Redesigning a minibinder for a Lachnospiraceae HEAT repeat protein

The target is a HEAT repeat domain-containing protein from a Lachnospiraceae bacterium.

Target sequence: MNLSKDLFLRYFSNKITQNELYVSIGVNDIEFEHFLLTELIHAYKQEDAEMIEYLIFTIFLAEEKLNIASFLDILNKLILCRWHKKHEDIALLLQKIRISESVEYLYKAVFLKPAYLEWDDNYAFEKKCIHAIAKCGNQEAVDKLKLLATNKNKIIRLCAEQQLQKVQNSIYL

Starting binder: MTPLEAVRRAKEHADSGNPEYDELMDILEEMLETGEASKDEISDVRLEIFHVIMEGPLSSEVKLHFIEVIKAARQ

Predicted complex (target, then binder):
């Protein structure tokens, strides 16, 4: 299926409606999620950073029409790719999904250090990864937070300690 | 939430650190407040803001607030 980046720009600016987007790409409400997943996989294989920008923005924009857990596997792969600039946004999506399979990917992502984020002395991406690990709330998440709570970097260490406390205070049921 | 309320909330909760983004959000707010701009003119400003988001090192929080601005404008 040929997908025009201009079509996304018209969708983002509200020049076309959701139904007009559907007509243009040849899908309905039921098929839309699978269409987005297919396009994400294609953009991943092509290392198409610009298309990743558009597709992630679309997921946030149309979130109420999507079961975002369907994107779990491709988002886990994308968060470790250095060729795009959507790492923080993907960490937020994985935080919303809250499925424990992401814990190992999010943990690795804390150490990824994408070049476009090297100047960020506030470590916003790493903090989002730590928050997403904590939201999974399982034993693997607790173990990873304990490891991160011993990190040399003070900002990462304090974030992990705070999140570990939240997870441990919420575990009982 | 109305489109105008969404823009005001986005401006209140985000110190973007990006003057171009801030100026465009001010323009968008005024267009919505006065009601004098056409739908096409408003859409063009939203598109310009999207391009700034694509190019700038804006926080995810700023981007999410802008997504709420677009959502509010849809209905």
């Amino acid at each position: 299926m040929n997908l025009s980046k201009d079509l996304f720009l018209r969708y983002f600016s509200n020049k076309i409606t959701q139904n007009e987007l559907y007509v243009s790409i040849g899908v309905n409400d039921i098929e839309f999620e699978h269409f987005l997943l297919t396009e994400l996989i294609h953009a991943y294989k092509q290392e198409d950073a610009e298309m990743i920008e558009y597709l992630i923005f679309t997921i946030f924009l149309a979130e109420e029409k999507l079961n975002i857990a369907s994107f779990l596997d491709i988002l886990n792969k994308l968060i470790l790719c250095r060729w795009h600039k959507k790492h923080e946004d993907i960490a937020l999506l994985l935080q919303k999904i809250r499925i424990s399979e992401s814990v190992e990917y999010l943990y690795k992502a804390v150490f990824l250090k994408p070049a476009y984020l090297e100047w960020d002395d506030n470590y916003a991406f790493e903090k989002k990864c730590i928050h997403a690990i904590a939201k999974c709330g399982n034993q693997e998440a607790v173990d990873k937070l304990k490891l991160l709570a011993t990190n040399k970097n003070k900002i990462i260490r304090l974030c992990a300690e705070q999140q570990l406390q939240k997870v441990q205070n919420s575990i009982y049921l | 939430m109305t489109p105008l309320e969404a823009v005001r909330r986005a401006k209140e909760h985000a110190d973007s650190g990006n003057p171009e983004y801030d100026e465009l959000m001010d323009i968008l707010e005024e267009m919505l407040e006065t009601g004098e701009a056409s739908k096409d003119e408003i859409s063009d400003v939203r598109l310009e803001i999207f391009h700034v988001i694509m190019e700038g090192p804006l926080s995810s929080e700023v981007k999410l607030h802008f997504i709420e601005v677009i959502k509010a404008a849809r209905q």

All structures and binding outcomes here are computed predictions, and none has been measured.

1. Do I70Q and A73L give the binder better affinity than the starting design has? Result: No, far poorer predicted affinity. In the starting binder's helix 4, I70 rests against target F57 and L61 and makes a backbone hydrogen bond to target N14, which A73 only grazes. The mutant cannot be placed reliably on the target. Polar glutamine may suit that hydrophobic patch badly, though A73L could share the blame.

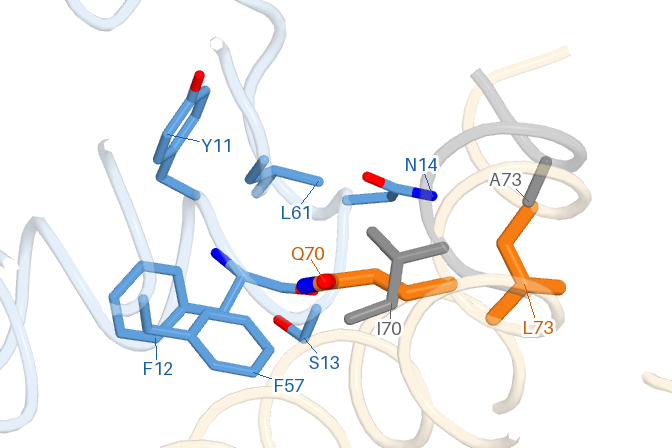
I70Q and A73L overlaid on the earlier pose near target N14, F57 and L61, with old side chains gray, new ones orange and target residues blue. These views use one predicted model apiece and draw its polar contacts as dashes; the text goes by what most predictions agree on, which may be fewer bonds.

2. Do M54L and K63M weaken or strengthen binding? Result: They greatly weaken predicted binding. In the current lead, still the starting design, M54 in helix 3 lies against target E53 and Y54. Binder K63 in helix 4 forms a salt bridge with target D89, close to the target's positive K86. No dependable bound structure emerges, so neither replacement can be singled out.

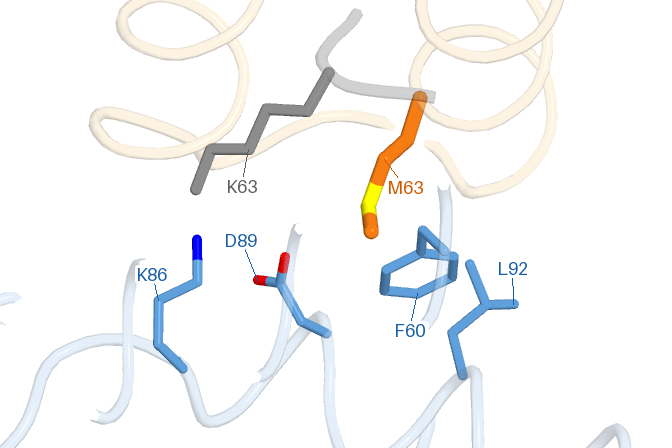
K63M with target F60, K86, D89 and L92.

3. What do D44W and M54K do to binding? Result: They leave predicted binding about unchanged. In helix 3, tryptophan gives up D44's salt bridge to target K15 and finds no lasting partner. Binder K54 loses target Y54, keeps E53 and gains a salt bridge to E50. Loss and gain may cancel, or both may matter little.

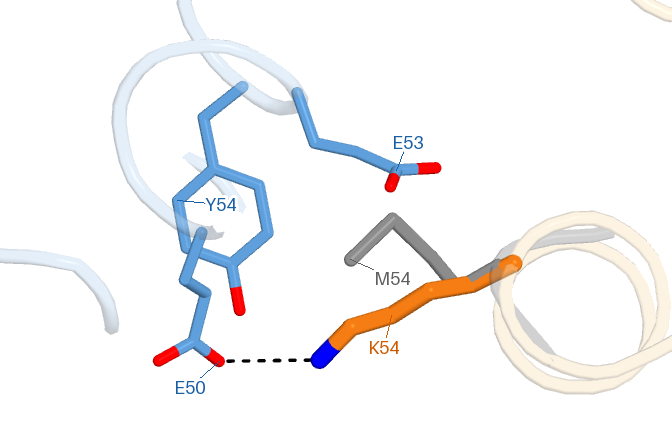
M54K with target E50, E53 and Y54.

4. Do H51N and L64F hurt binding? Result: Yes, modelled binding suffers badly. The current lead's H51, in helix 3, touches target L9, while its L64, in helix 4, nestles against target F60 and L92. The mutant's placement is uncertain. Asparagine may cover the leucine poorly, or phenylalanine may crowd its neighbours.

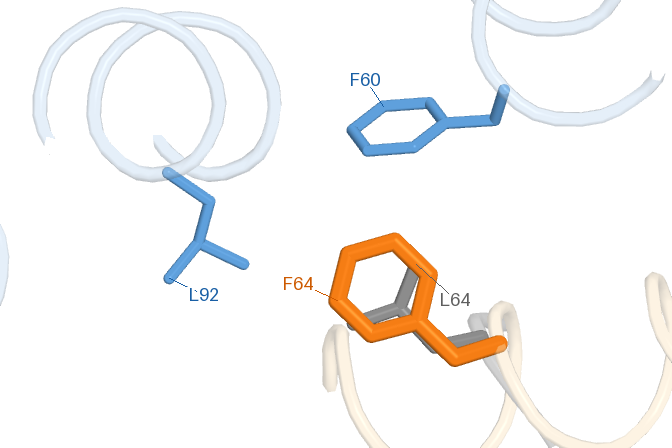
L64F beside target F60 and L92.

5. What do H51V and I67W do to the interaction? Result: They are predicted to loosen it greatly. Before the change, binder H51 meets target L9, and binder I67 in helix 4 sits against target F57, F60 and L61. Afterwards there is no convincing binding arrangement. Tryptophan may be too bulky for this hydrophobic cluster, although losing H51 could also be responsible.

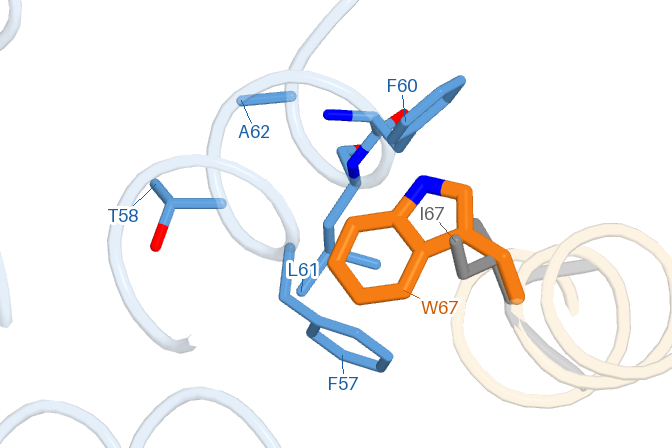
I67W overlaid on the earlier pose near target F57, F60 and L61.

6. Do D44A and I70L make a better, worse or equivalent binder? Result: A far worse binder, by prediction. Alanine cannot keep the salt bridge to target K15, and leucine reshapes the side chain facing target F57 and L61. The new contacts cannot be trusted. Since mutant 3 tolerates losing D44, suspicion falls on position 70, where isoleucine's branching may matter, but I70L is not tested alone.

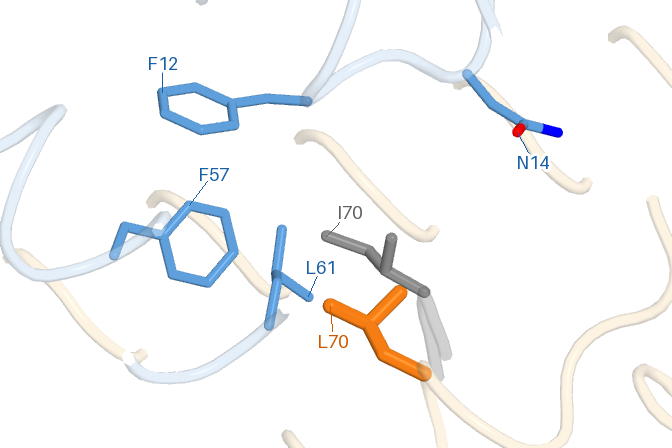
I70L with target F12, N14, F57 and L61.

7. Does E61I give better affinity than the current lead has? Result: No, about equal predicted affinity. This helix 4 replacement removes a salt bridge to target K128 and adds no stable contact. Binder S60 also loses its hydrogen bond to target D89. These polar links seem to contribute little overall, perhaps because water competes for them.

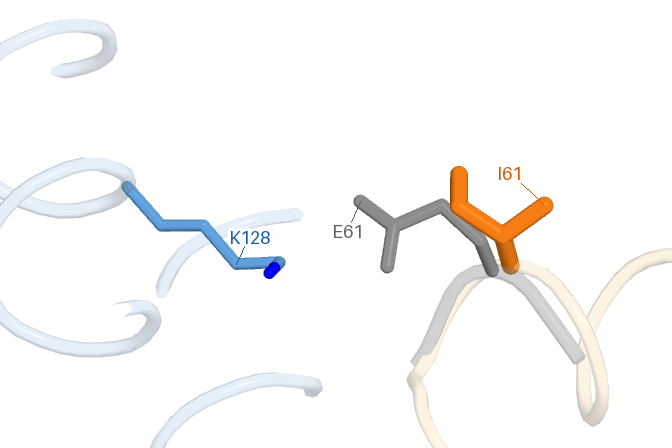
E61I beside target K128.

8. Do D40M and I67V weaken or strengthen binding? Result: They weaken computed binding. In helix 3, M40 leans on target K15, which D40 hardly reaches. Binder V67 still meets target F57, F60 and L61, but binder I70 loses target F57. Valine, one carbon smaller than isoleucine, may fill the cluster less snugly, though D40M's share is unknown.

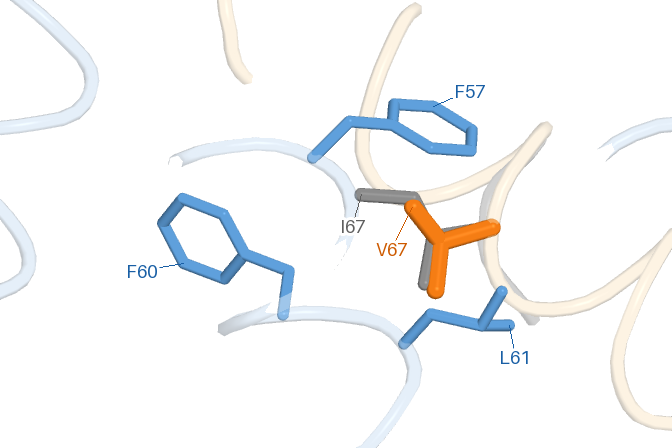
I67V with target F57, F60 and L61.

9. What do R46F and A73S do to binding? Result: They greatly enhance predicted binding, and this mutant becomes the current lead. In helix 3, R46 only skims target S13 and N14, whereas F46 settles against both. Binder S73, like the alanine, just brushes target N14. Binder F66 gains contact with target F57, while R74 loses a hydrogen bond to target Y11. The ring's broad surface plausibly improves the fit, but neither replacement is isolated.

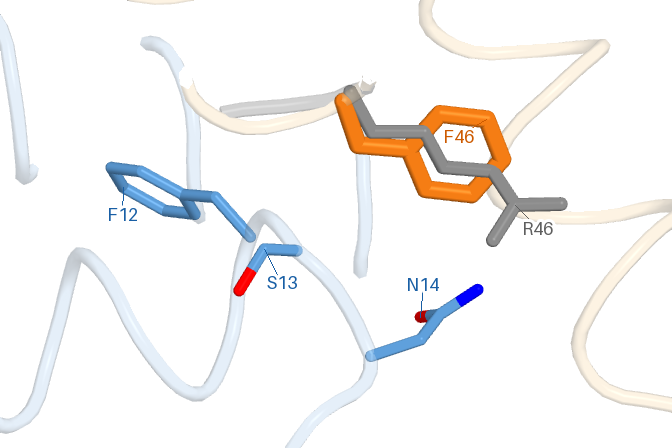
R46F with target F12, S13 and N14.

10. Do M54R and R74N hurt binding? Result: Yes, predicted binding falls sharply. Binder R54 keeps methionine's packing and adds salt bridges to target E50 and E53 and a hydrogen bond to target Y54. In helix 4, R74 hydrogen-bonds to target N14 and the Y11 backbone, lying against both residues and L61, whereas N74 merely touches N14. With gains at one site and losses at the other, the contacts do not explain so large a drop.

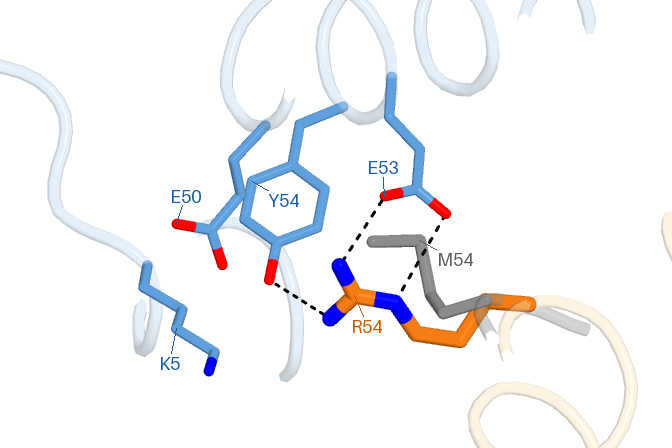
M54R with target E50, E53 and Y54.

11. What does K63M alone do to the interaction? Result: It tightens the modelled interaction and joins the current lead. Methionine surrenders the salt bridge to target D89 but lies against target F57, F60 and D89. It also removes a positive charge from beside target K86. Hydrophobic packing and reduced repulsion probably outweigh the lost ion pair. This points toward M54L as mutant 2's problem, although the background differs.

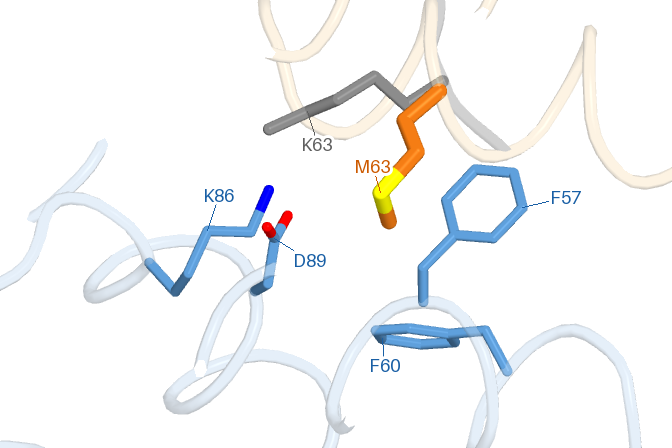
K63M with target F57, F60, K86 and D89.

12. Does R74F make a better, worse or equivalent binder? Result: A worse binder, as computed. Phenylalanine touches target Y11 and N14 but loses arginine's hydrogen bonds and its reach to target L61. Binder S43 also loses packing with target S13, and I70 its backbone bond to target N14. A rigid, nonpolar ring may fit poorly among these polar groups.

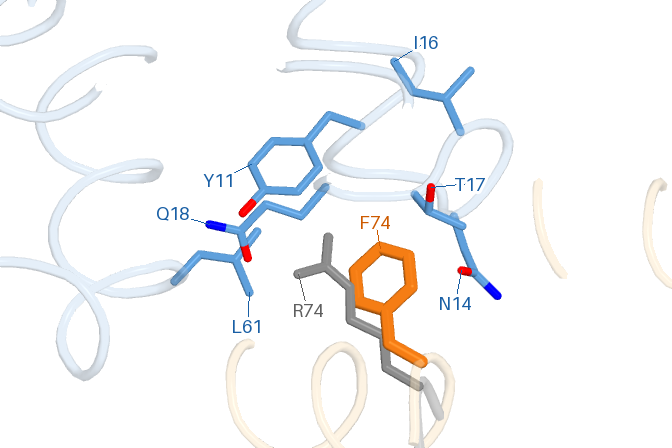
R74F with target Y11, N14, Q18 and L61.

13. Do D15P and P57V give better affinity than the current lead has? Result: Yes, better predicted affinity, and both loop replacements are carried forward. Binder P57 scarcely reaches target Y116, while V57 rests against both Y116 and K85. Binder F46 loses contact with target N14. Position 15 has no lasting target contact either way, so valine's packing is the likelier cause, though proline could help by stiffening its loop.

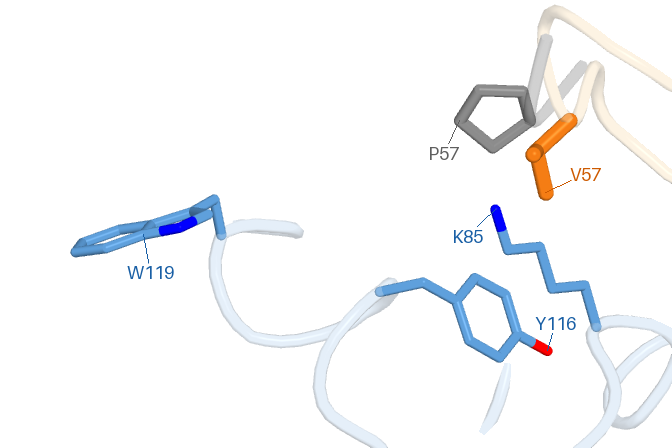
P57V with target K85, Y116 and W119.

14. Do F46M and I70A weaken or strengthen binding? Result: They greatly weaken predicted binding. Binder M46 gives up the ring's contact with target S13 and only grazes target F12. Binder A70 just skims target F12 and L61, losing target F57 and the backbone bond to N14. Binder S73 picks up such a bond, but K71 loses a salt bridge to target E64. Reduced packing at either replaced position could explain the decline.

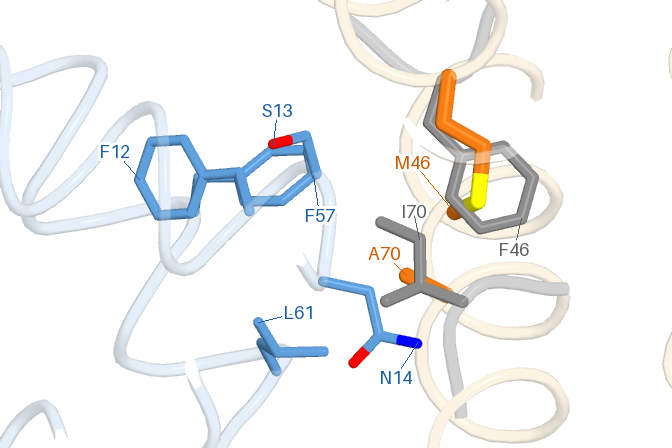
I70A and F46M with target F12, S13, N14, F57 and L61.

15. What do H65Y and R74Q do to binding? Result: They leave expected binding about unchanged, so the current lead stays. Position 65 in helix 4 makes no consistent target contact with either side chain. Binder Q74 keeps a hydrogen bond to target N14 but drops arginine's other contacts. Target N14 also regains binder F46 and loses its bond to I70's backbone. Arginine's full network appears dispensable here.

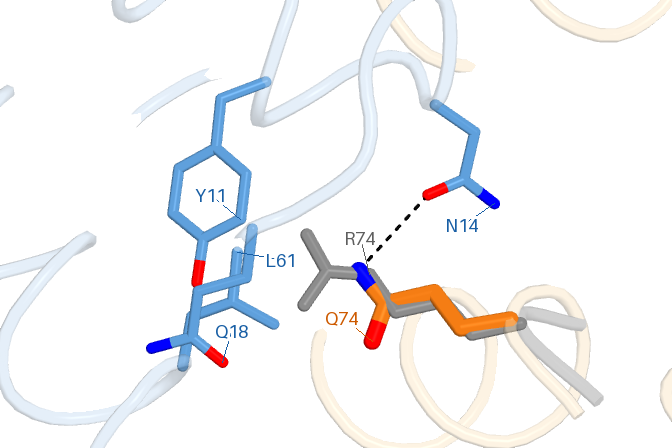
R74Q with target Y11, N14, Q18 and L61.

16. Do L47P and M63R hurt binding? Result: Yes, they hurt predicted binding. Binder position 47 shifts from target L9 to S13. Binder R63 trades methionine's packing for a salt bridge to target D89, putting positive charge back near target K86. Several other contacts rearrange, with binder V57 moving from target Y116 to W119. Proline may distort helix 3, and arginine may undo the benefit of K63M.

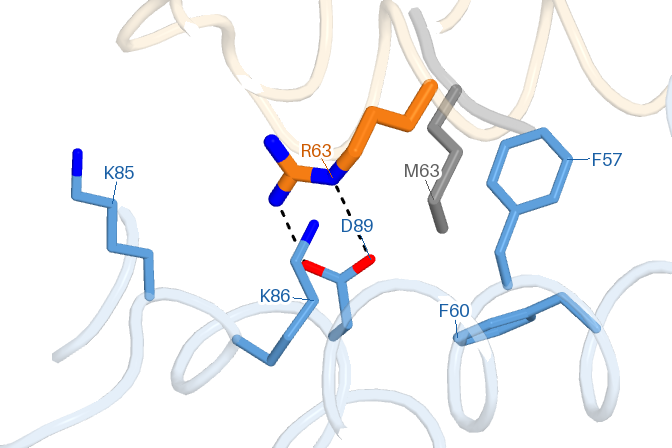
M63R with target F57, F60, K86 and D89.

17. What do F46L and R74N do to the interaction? Result: Nothing notable; the predicted interaction holds, and the current lead stays. Binder L46 covers target S13 and N14, where F46 covers only S13. Binder N74 retains only packing with target N14. Binder S60 loses a bond to target D89's backbone, and E61 no longer sits near the like-charged target E88. Leucine seems an adequate substitute, and R74N's tolerance here casts some suspicion on M54R in mutant 10.

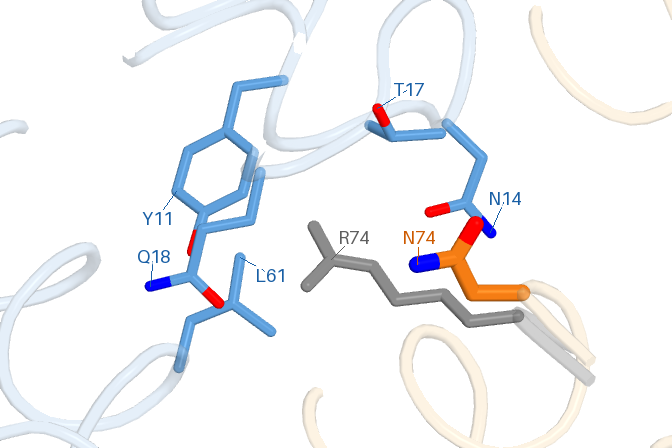
R74N with target Y11, N14, Q18 and L61.

The best design overall is mutant 13, which carries D15P, R46F, P57V, K63M and A73S. It is predicted to bind far better than the start, with a confidently modelled interface.

Final binder: MTPLEAVRRAKEHAPSGNPEYDELMDILEEMLETGEASKDEISDVFLEIFHVIMEGVLSSEVMLHFIEVIKASRQ

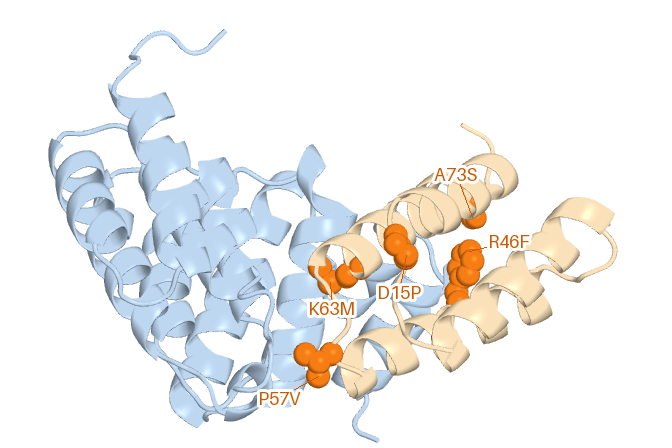
The final complex, with the target pale blue, the binder pale orange and side chains that differ from the start as orange spheres.

What does this target want from a binder? The predictions favor closely fitted hydrophobic side chains over target F57, F60 and L61, supplied by binder M63, L64, F66, I67 and I70. Binder L47, F50 and H51 extend the interface over target L9. The clearest single lesson is at binder position 63, where methionine outperforms a salt-bridging lysine. Paired replacements also support phenylalanine or leucine at binder position 46, against target S13, and valine at 57, against target K85 and Y116.

Polar contacts look more negotiable. The salt bridges of binder D44 and E61 can each be lost with predicted binding intact, and position 74 accepts arginine or, in some combinations, glutamine or asparagine. The predictions argue against phenylalanine at 74, positive charge at 63 and, less certainly, proline within helix 3. They also favor keeping binder H51, L64, I67 and I70, since every mutant altering one fares worse, though always alongside a second replacement.